The target is a cystatin domain-containing protein from Oryzias, the ricefishes. The site is mostly a stretch of loop near its C-terminus, bordered by a short piece of strand, and the binder is a nanobody.

Target sequence: MSTMTWKLAFPFLAVLLAVGFGLDPEGFELVAANDPEVQTALTFAMDEYNKASSDIYLYKVTKVIRVQRKVGYQYTLTVIIARTLCKKGSVPDWCPVFMDPDKAKSYQCKFVVHNNGWLGRWVMVEQRCS

Starting nanobody: QVQLVESGGGLVQAGGSLRLSCTASGRTSRIYGMAWFRQAPGKEREFLATVSWSSGSTYYMDSVKGRFTISRDKGKNTVYLQMDSLKPEDTAVYYCTAAEVFSLTFAYWGQGTQVTVSS

In silico complex, binder last:
């Protein structure tokens, strides 16, 4: 009997065996944030967020927590977004965030987006921010 | 580390013009963007304009749009603020600031330069 005190090893070993031998729990895989398609998905998600937002200020991603890809070109993007000093209607490639705590706003968001590779279009499937 | 030094401040008549400069030294390869802020006595620090270091793209707050122009010279590691049609309300200490690569926040600040606009 392997040691019962090996808590992290036991759950970790079970997960490694499942993943390592082609088991794909619900078809998700972790993807690096710097992947080019992930960057396109993030751009799409934030464009949709900012279009729907009632805030006059533009929001941008400040941190990528996790990216998961599902078979069929679906991405689940877990990010931190923040209110920037630039107003919507501009298209700056860079804008700083509010530093004043009375005006700063930051949220953790989950975006589920789908890339229809056949049509070359992105669709927002789910958007949840807290 | 990056050090920022502002210059070009001074006393100017209302309606006049002034050009501020901010020169970066040290590990300047890490600069991603630069911006100008100002702070009048008893007021909150106010964002004015920003420029992307690589692309040169700019953004201006409505309070200065059309009157102020931000620009940069990568060869001199310098950002400029051309201030035209100055008003007494523009009297403030003007600060240059720089953001690092992979940051949307400003990591480096200059000492500030005083601009005084007399009526």
């Amino acid at each position: 009997m392997s040691t019962m005190t090996w808590k992290l090893a036991f759950p970790f070993l079970a997960v490694l065996l499942a993943v390592g031998f082609g088991l794909d729990p619900e078809g998700f895989e972790l993807v690096a944030a710097n992947d080019p398609e992930v960057q396109t998905a993030l751009t799409f998600a934030m464009d949709e967020y900012n279009k729907a937002s009632s805030d006059i200020y533009l929001y941008k991603v400040t941190k990528v927590i996790r990216v998961q890809r599902k078979v069929g070109y679906q991405y689940t993007l877990t990010v931190i977004i923040a209110r920037t000093l630039c107003k919507k209607g501009s298209v700056p490639d860079w804008c700083p965030v509010f530093m004043d705590p009375d005006k700063a706003k930051s949220y953790q968001c989950k975006f589920v987006v789908h890339n229809n590779g056949w049509l070359g279009r992105w669709v927002m499937v789910e958007q949840r921010c807290s | 580390q990056v050090q920022l030094v502002e210059s070009g401040g001074g006393l100017v008549q209302a309606g006049g013009s002034l050009r501020l400069s901010c020169t970066a030294s040290g590990r300047t390869s890490r600069i991603y963007g630069m911006a100008w802020f100002r702070q009048a006595p008893g007021k909150e620090r106010e964002f004015l304009a920003t420029v992307s270091w690589s692309s040169g793209s700019t953004y201006y707050m409505d309070s200065v749009k059309g009157r102020f122009t931000i620009s940069r010279d990568k060869g001199k590691n310098t950002v400029y603020l051309q201030m035209d049609s100055l008003k007494p309300e523009d009297t403030a200490v003007y600060y240059c600031t720089a953001a690092e690569v992979f940051s949307l926040t400003f990591a480096y600040w200059g000492q500030g330069t005083q601009v005084t606009v007399s009526s």

Every structure and binding outcome here is computed, not measured. Numbering runs sequentially along each chain, not by an antibody scheme.

At the start, binder Y32, T50, A99 and F106 surround target W94, while three CDR2 serines hydrogen-bond to target D93. The binder's framework residues F37, F47 and W109 together cover target L85, P96 and M99. Each variant is built on the baseline, the best design so far, and compared with it.

## Variant 1: Y59D/F106L

Going by the prediction, Y59D/F106L weakens binding. In the baseline, binder Y59 in CDR2 lies against target C86 and S90 and hydrogen-bonds to the K87 backbone, while binder F106 in CDR3 covers target W94 and P96. The variant cannot be placed reliably. Losing either ring could cost packing, and neither edit is kept.

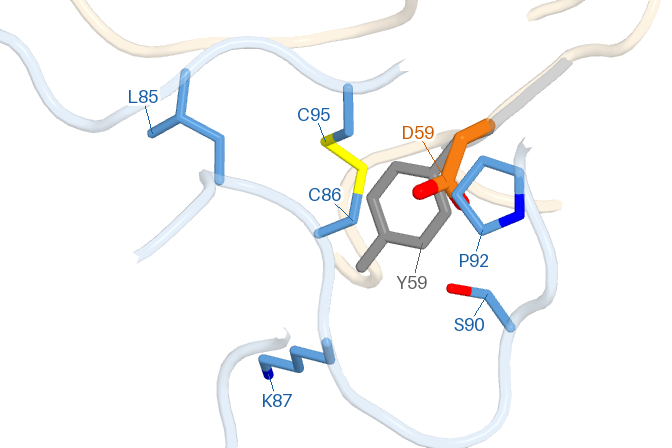
Y59D laid onto the earlier pose near target C86, K87 and S90, with the old side chain gray, the new one orange and target residues blue. Only one of the repeated predictions is pictured each time, with dashes for its possible hydrogen bonds; the text counts only contacts that most of the models share.

## Variant 2: T50F/L104F

After T50F/L104F, the binder is predicted to lose affinity, so the baseline stays. Binder T50 in CDR2 sits against target W94 and P96. Binder L104 in CDR3 touches target T62 and V97 and pairs backbones with the latter. No dependable pose emerges, though a phenyl ring may be too bulky at one or both positions.

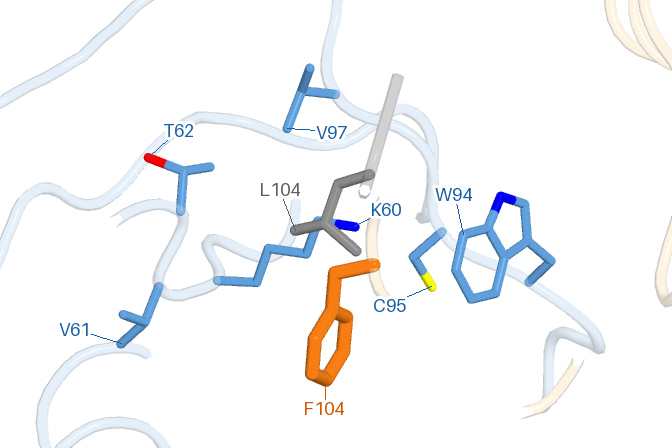
L104F beside target K60, T62, W94 and V97.

## Variant 3: T50Y

T50Y leaves the nanobody a weaker binder in the prediction and is dropped. This time the loss belongs to position 50 alone. The new pose is uncertain, but the space threonine occupies against target W94 and P96 is probably too small for an aromatic ring.

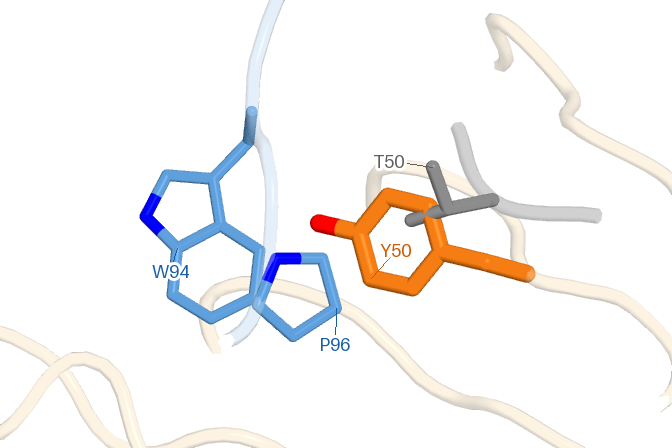
T50Y beside target W94 and P96.

## Variant 4: S52N

The S52N variant's modelled grip is about as tight as before. Asparagine at this CDR2 position keeps the hydrogen bond to target D93 and adds packing against it. However, binder S57 loses its bond to target D93, and binder T50 comes away from target P96. The gain and losses may cancel, and S52 stays.

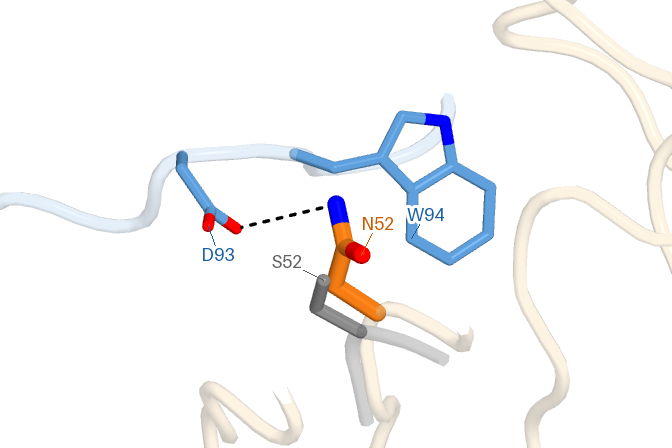
S52N beside target D93 and W94.

## Variant 5: A99G/F102Y

According to the prediction, the A99G/F102Y variant binds better, and it becomes the baseline. In CDR3, F102 has no stable partner, whereas tyrosine, with its added hydroxyl, hydrogen-bonds to target Q39 and rests on target V61. Glycine at 99 gives up most of alanine's contact with target W94.

Elsewhere, target D93 gains packing from binder S52 but loses its bond to binder S57, and binder Y59 leaves target S90. Either edit could be behind the gain.

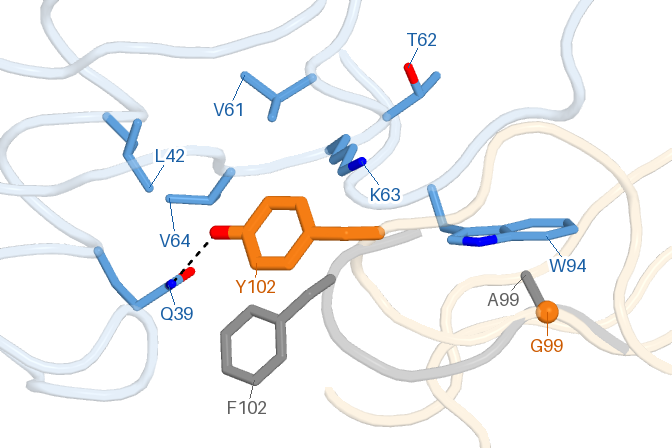
A99G/F102Y with target Q39, V61 and W94, the old binder laid onto the new pose.

## Variant 6: E100F

The computed expectation is that E100F strengthens binding, so it is carried forward. The backbone of binder E100 in CDR3 hydrogen-bonds to target W94, yet phenylalanine makes no lasting contact, and binder S52 loses a hydrogen bond to target D93. The contacts do not explain the gain, though removing a negative charge near the target's acidic D93 might help.

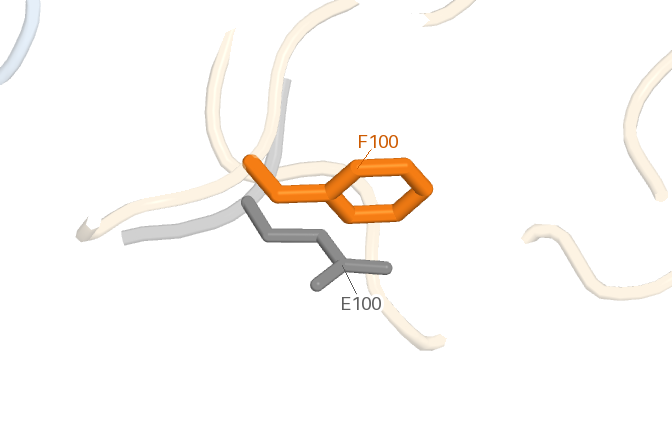
E100F, with no target residue close enough to draw.

## Variant 7: Y102F

After Y102F, the binder shows roughly the same predicted affinity as the baseline, which keeps Y102. Without the hydroxyl, the bond to target Q39 disappears and the ring only grazes target T62 and K63, while binder F106 picks up target M99. That hydrogen bond seems dispensable here, which hints that A99G mattered in variant 5.

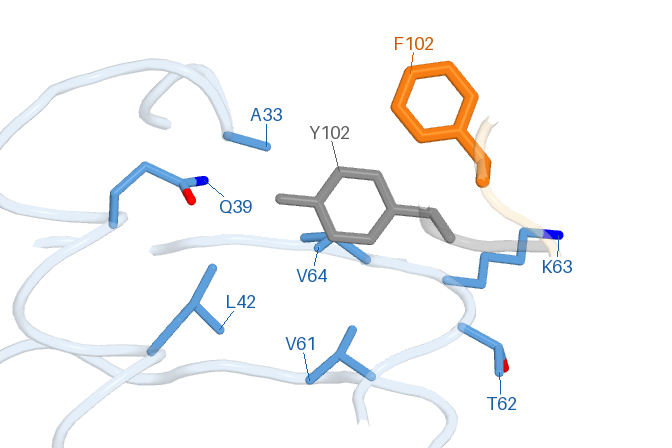
Y102F near target Q39, V61, T62 and K63.

## Variant 8: G99I/F106M

G99I/F106M leaves the nanobody a far weaker predicted binder, and both edits are discarded. In the baseline, binder G99 just brushes target W94, and binder F106 presses on target W94 and P96. The variant has no trustworthy pose. Branched isoleucine may crowd the tryptophan, and flexible methionine may be a poor substitute for a rigid ring.

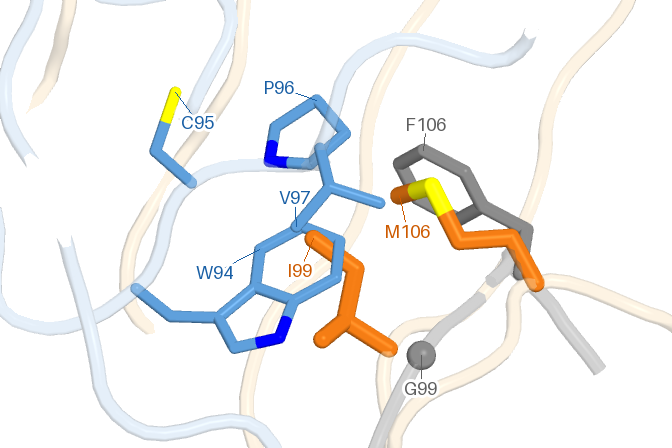
G99I/F106M laid onto the earlier pose near target W94 and P96.

## Variant 9: Y32K/G99N

The Y32K/G99N variant's computed grip is looser than before, so the baseline holds. Lysine at 32 in CDR1 still contacts target W94, and asparagine at 99 now presses on it too. The pose shifts, and binder S52 gains a hydrogen bond to target D93. Crowding a largely nonpolar ring with charged and polar groups may cost more than the added contacts return.

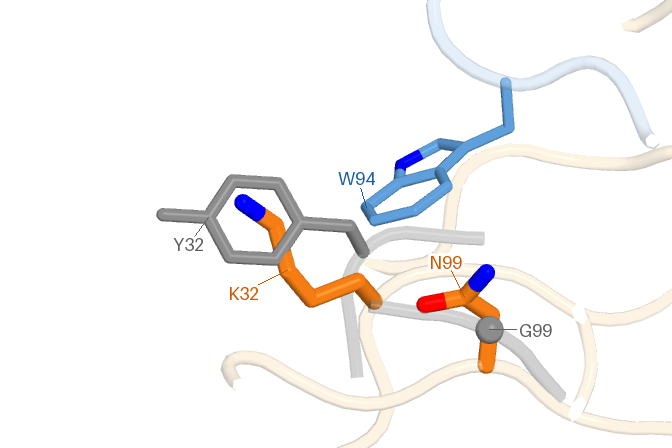
Y32K/G99N beside target W94.

## Variant 10: Y32A/L104S

According to the prediction, the Y32A/L104S variant binds worse, and it is set aside. Alanine still reaches target W94, serine still reaches target T62, and binder F106 adds target M99. In the framework, though, binder F37 loses target P96 and binder F47 loses target C86. Those losses, or leucine's missing hydrophobic surface, could explain the result.

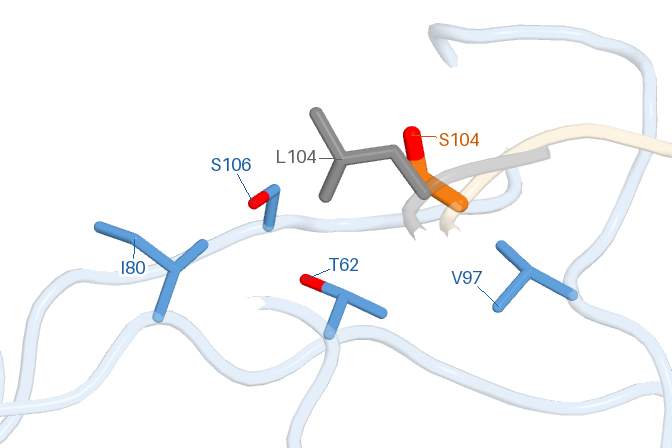
L104S near target T62, I80 and V97.

## Variant 11: S52T/Y59G

The expectation is that S52T/Y59G weakens binding sharply, and neither edit is kept. In the current baseline, binder S52 hydrogen-bonds to the backbone of target D93 and W94. Binder Y59 spans target C86, S90 and P92 and bonds to the K87 backbone. No reliable pose is found. Glycine removes that whole side chain, a plausible cause, although threonine's extra methyl could also interfere.

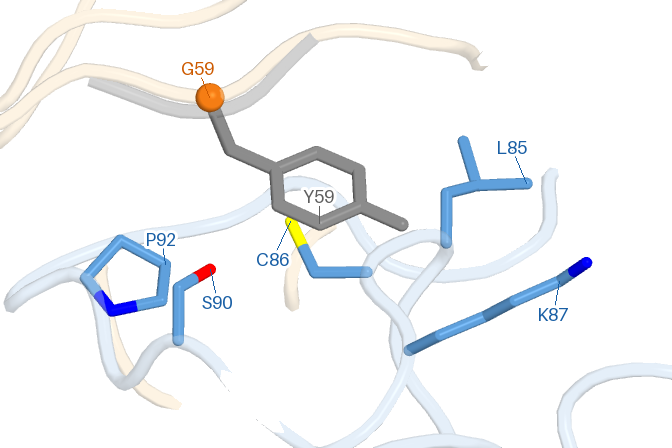
Y59G laid onto the earlier pose near target C86, K87, S90 and P92.

## Variant 12: A35W/G99V

After A35W/G99V, the binder shows a large predicted loss in affinity, leaving the baseline unchanged. Binder A35 in CDR1 and G99 both sit at the very edge of contact with target W94. The variant's placement is unresolved, but tryptophan and valine may fill the room that the target's ring needs.

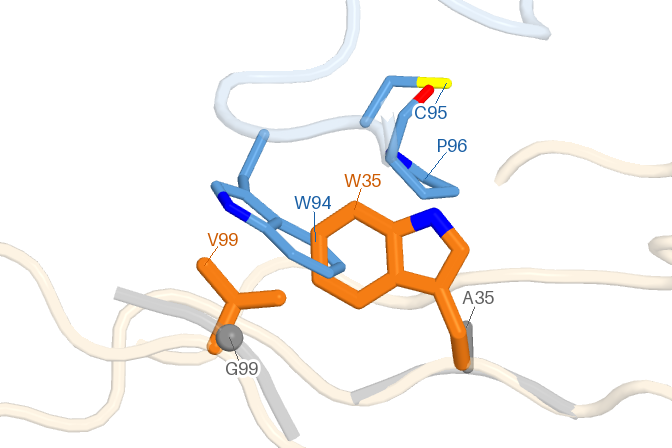
A35W/G99V laid onto the earlier pose near target W94, C95 and P96.

## Variant 13: M34I/A35I

M34I/A35I leaves the nanobody a weaker binder as modelled, so both CDR1 edits are dropped. Position 34 loses its faint contact with target W94, while isoleucine at 35 settles against target W94 and P96, and binder F106 gains target M99. Meanwhile, binder F37 loses target L85 and P96, and binder F47 loses target C86. Extra bulk at 35 may prop the target loop away from the framework.

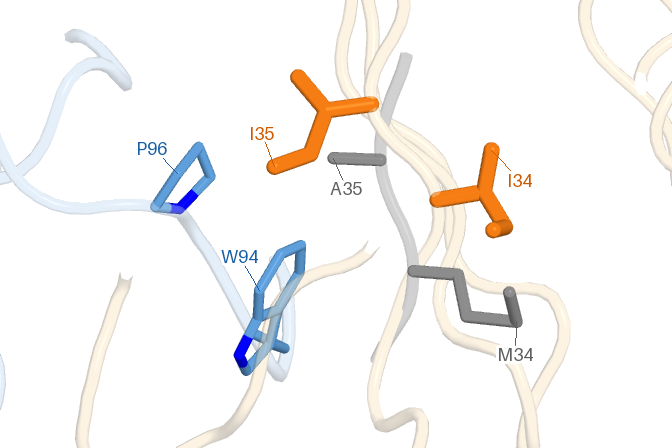
M34I/A35I with target W94 and P96.

## Variant 14: V101D/F106P

The V101D/F106P variant's predicted grip is tighter than before, and both CDR3 edits join the baseline. Neither valine nor aspartate at 101 holds a target contact. Proline at 106 keeps target P96 and trades target W94 for M99, while the backbone of binder S103 gains a hydrogen bond to target W94. Proline may stiffen CDR3 in a useful shape, but the two edits are not tested separately.

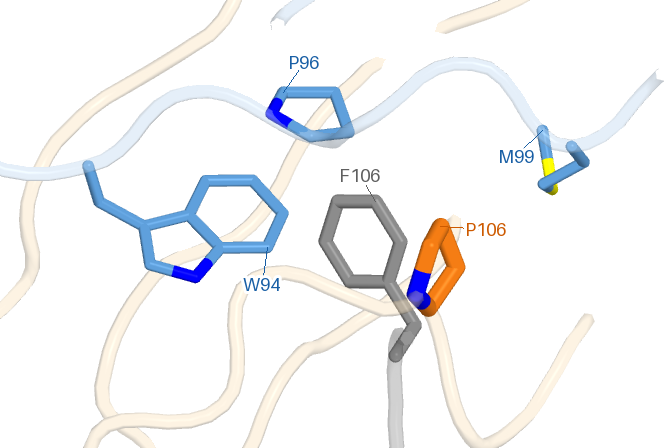
F106P beside target W94, P96 and M99.

## Variant 15: Y32G

According to the prediction, the Y32G variant binds better, and it becomes the baseline. Tyrosine leans on target W94, whereas glycine hardly reaches it. Binder T50 also loses its packing and hydrogen bond with that residue, and binder F47 leaves target C95. In exchange, the backbone of binder F100 hydrogen-bonds to target W94.

Removing the ring may let the tryptophan settle against CDR3. The losses in variants 9 and 10 could therefore stem from the accompanying edits, or the benefit may be specific to glycine.

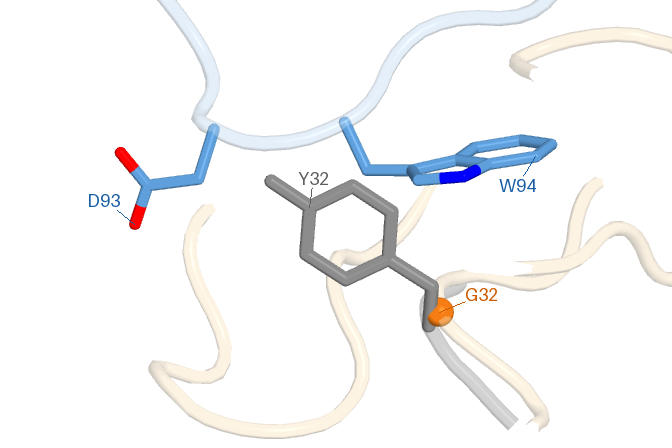
Y32G near target D93 and W94.

## Variant 16: L104W/P106V

Going by the prediction, L104W/P106V weakens binding, and the baseline stands. Tryptophan keeps leucine's packing on target K60, T62 and W94 and the backbone pairing with target V97. It swaps packing on V97 for target D93 and adds a hydrogen bond to the target V61 backbone.

Valine at 106 holds only target M99, and binder F37 also loses target P96. Binder T50 regains target W94, but binder E44 nears the like-charged target D100. Uncovering P96, losing proline's rigidity or adding repulsion may outweigh the new contacts.

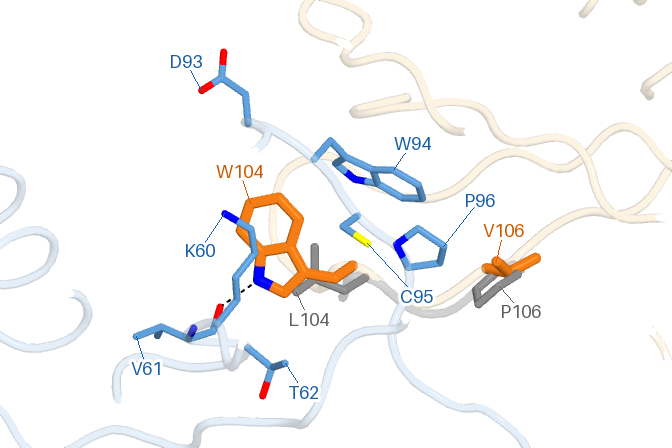
L104W/P106V among target K60, V61, T62, D93, W94 and P96.

## What this target wants

The best design is variant 15, which carries Y32G/A99G/E100F/V101D/F102Y/F106P. It is predicted to bind far better than the start, with a confidently modelled interface.

Final nanobody: QVQLVESGGGLVQAGGSLRLSCTASGRTSRIGGMAWFRQAPGKEREFLATVSWSSGSTYYMDSVKGRFTISRDKGKNTVYLQMDSLKPEDTAVYYCTAGFDYSLTPAYWGQGTQVTVSS

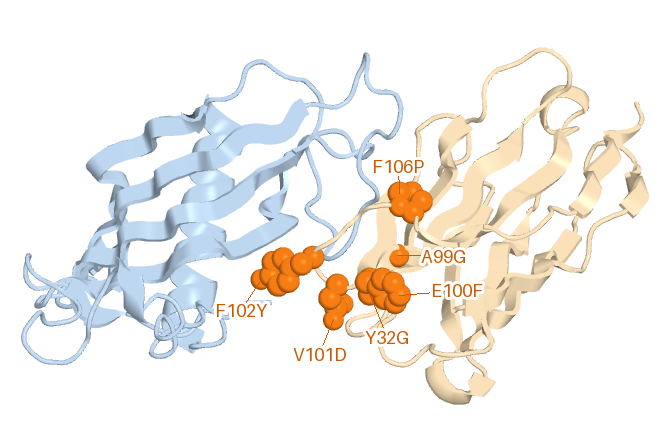
The final complex, with the target pale blue, the binder pale orange and side chains that differ from the start as orange spheres.

The predictions favor a hydrophobic surface against the target loop. Binder F37, F47 and W109 provide aromatic cover for target L85, C86, P96 and M99, helped by compact T50 and P106. Tyrosine at binder 59 combines packing with a hydrogen bond to the target K87 backbone, and leucine at binder 104 bridges the target's strand and loop. The binder's small polar S55 and S57 hydrogen-bond to target D93.

Around target W94, the predictions favor room and backbone hydrogen bonding, with glycine at binder 32 and 99 and alanine at 35. Phenylalanine is preferred over glutamate at binder 100, while tyrosine and phenylalanine serve about equally at 102.

They argue against an aromatic ring at binder 50. With less certainty, since those edits come in pairs, they also disfavor enlarging 35 or 99, stripping the ring from 59, and replacing L104 with serine or an aromatic residue. Extra contacts deserve particular caution when they come with the target loop pulling away from the binder's framework.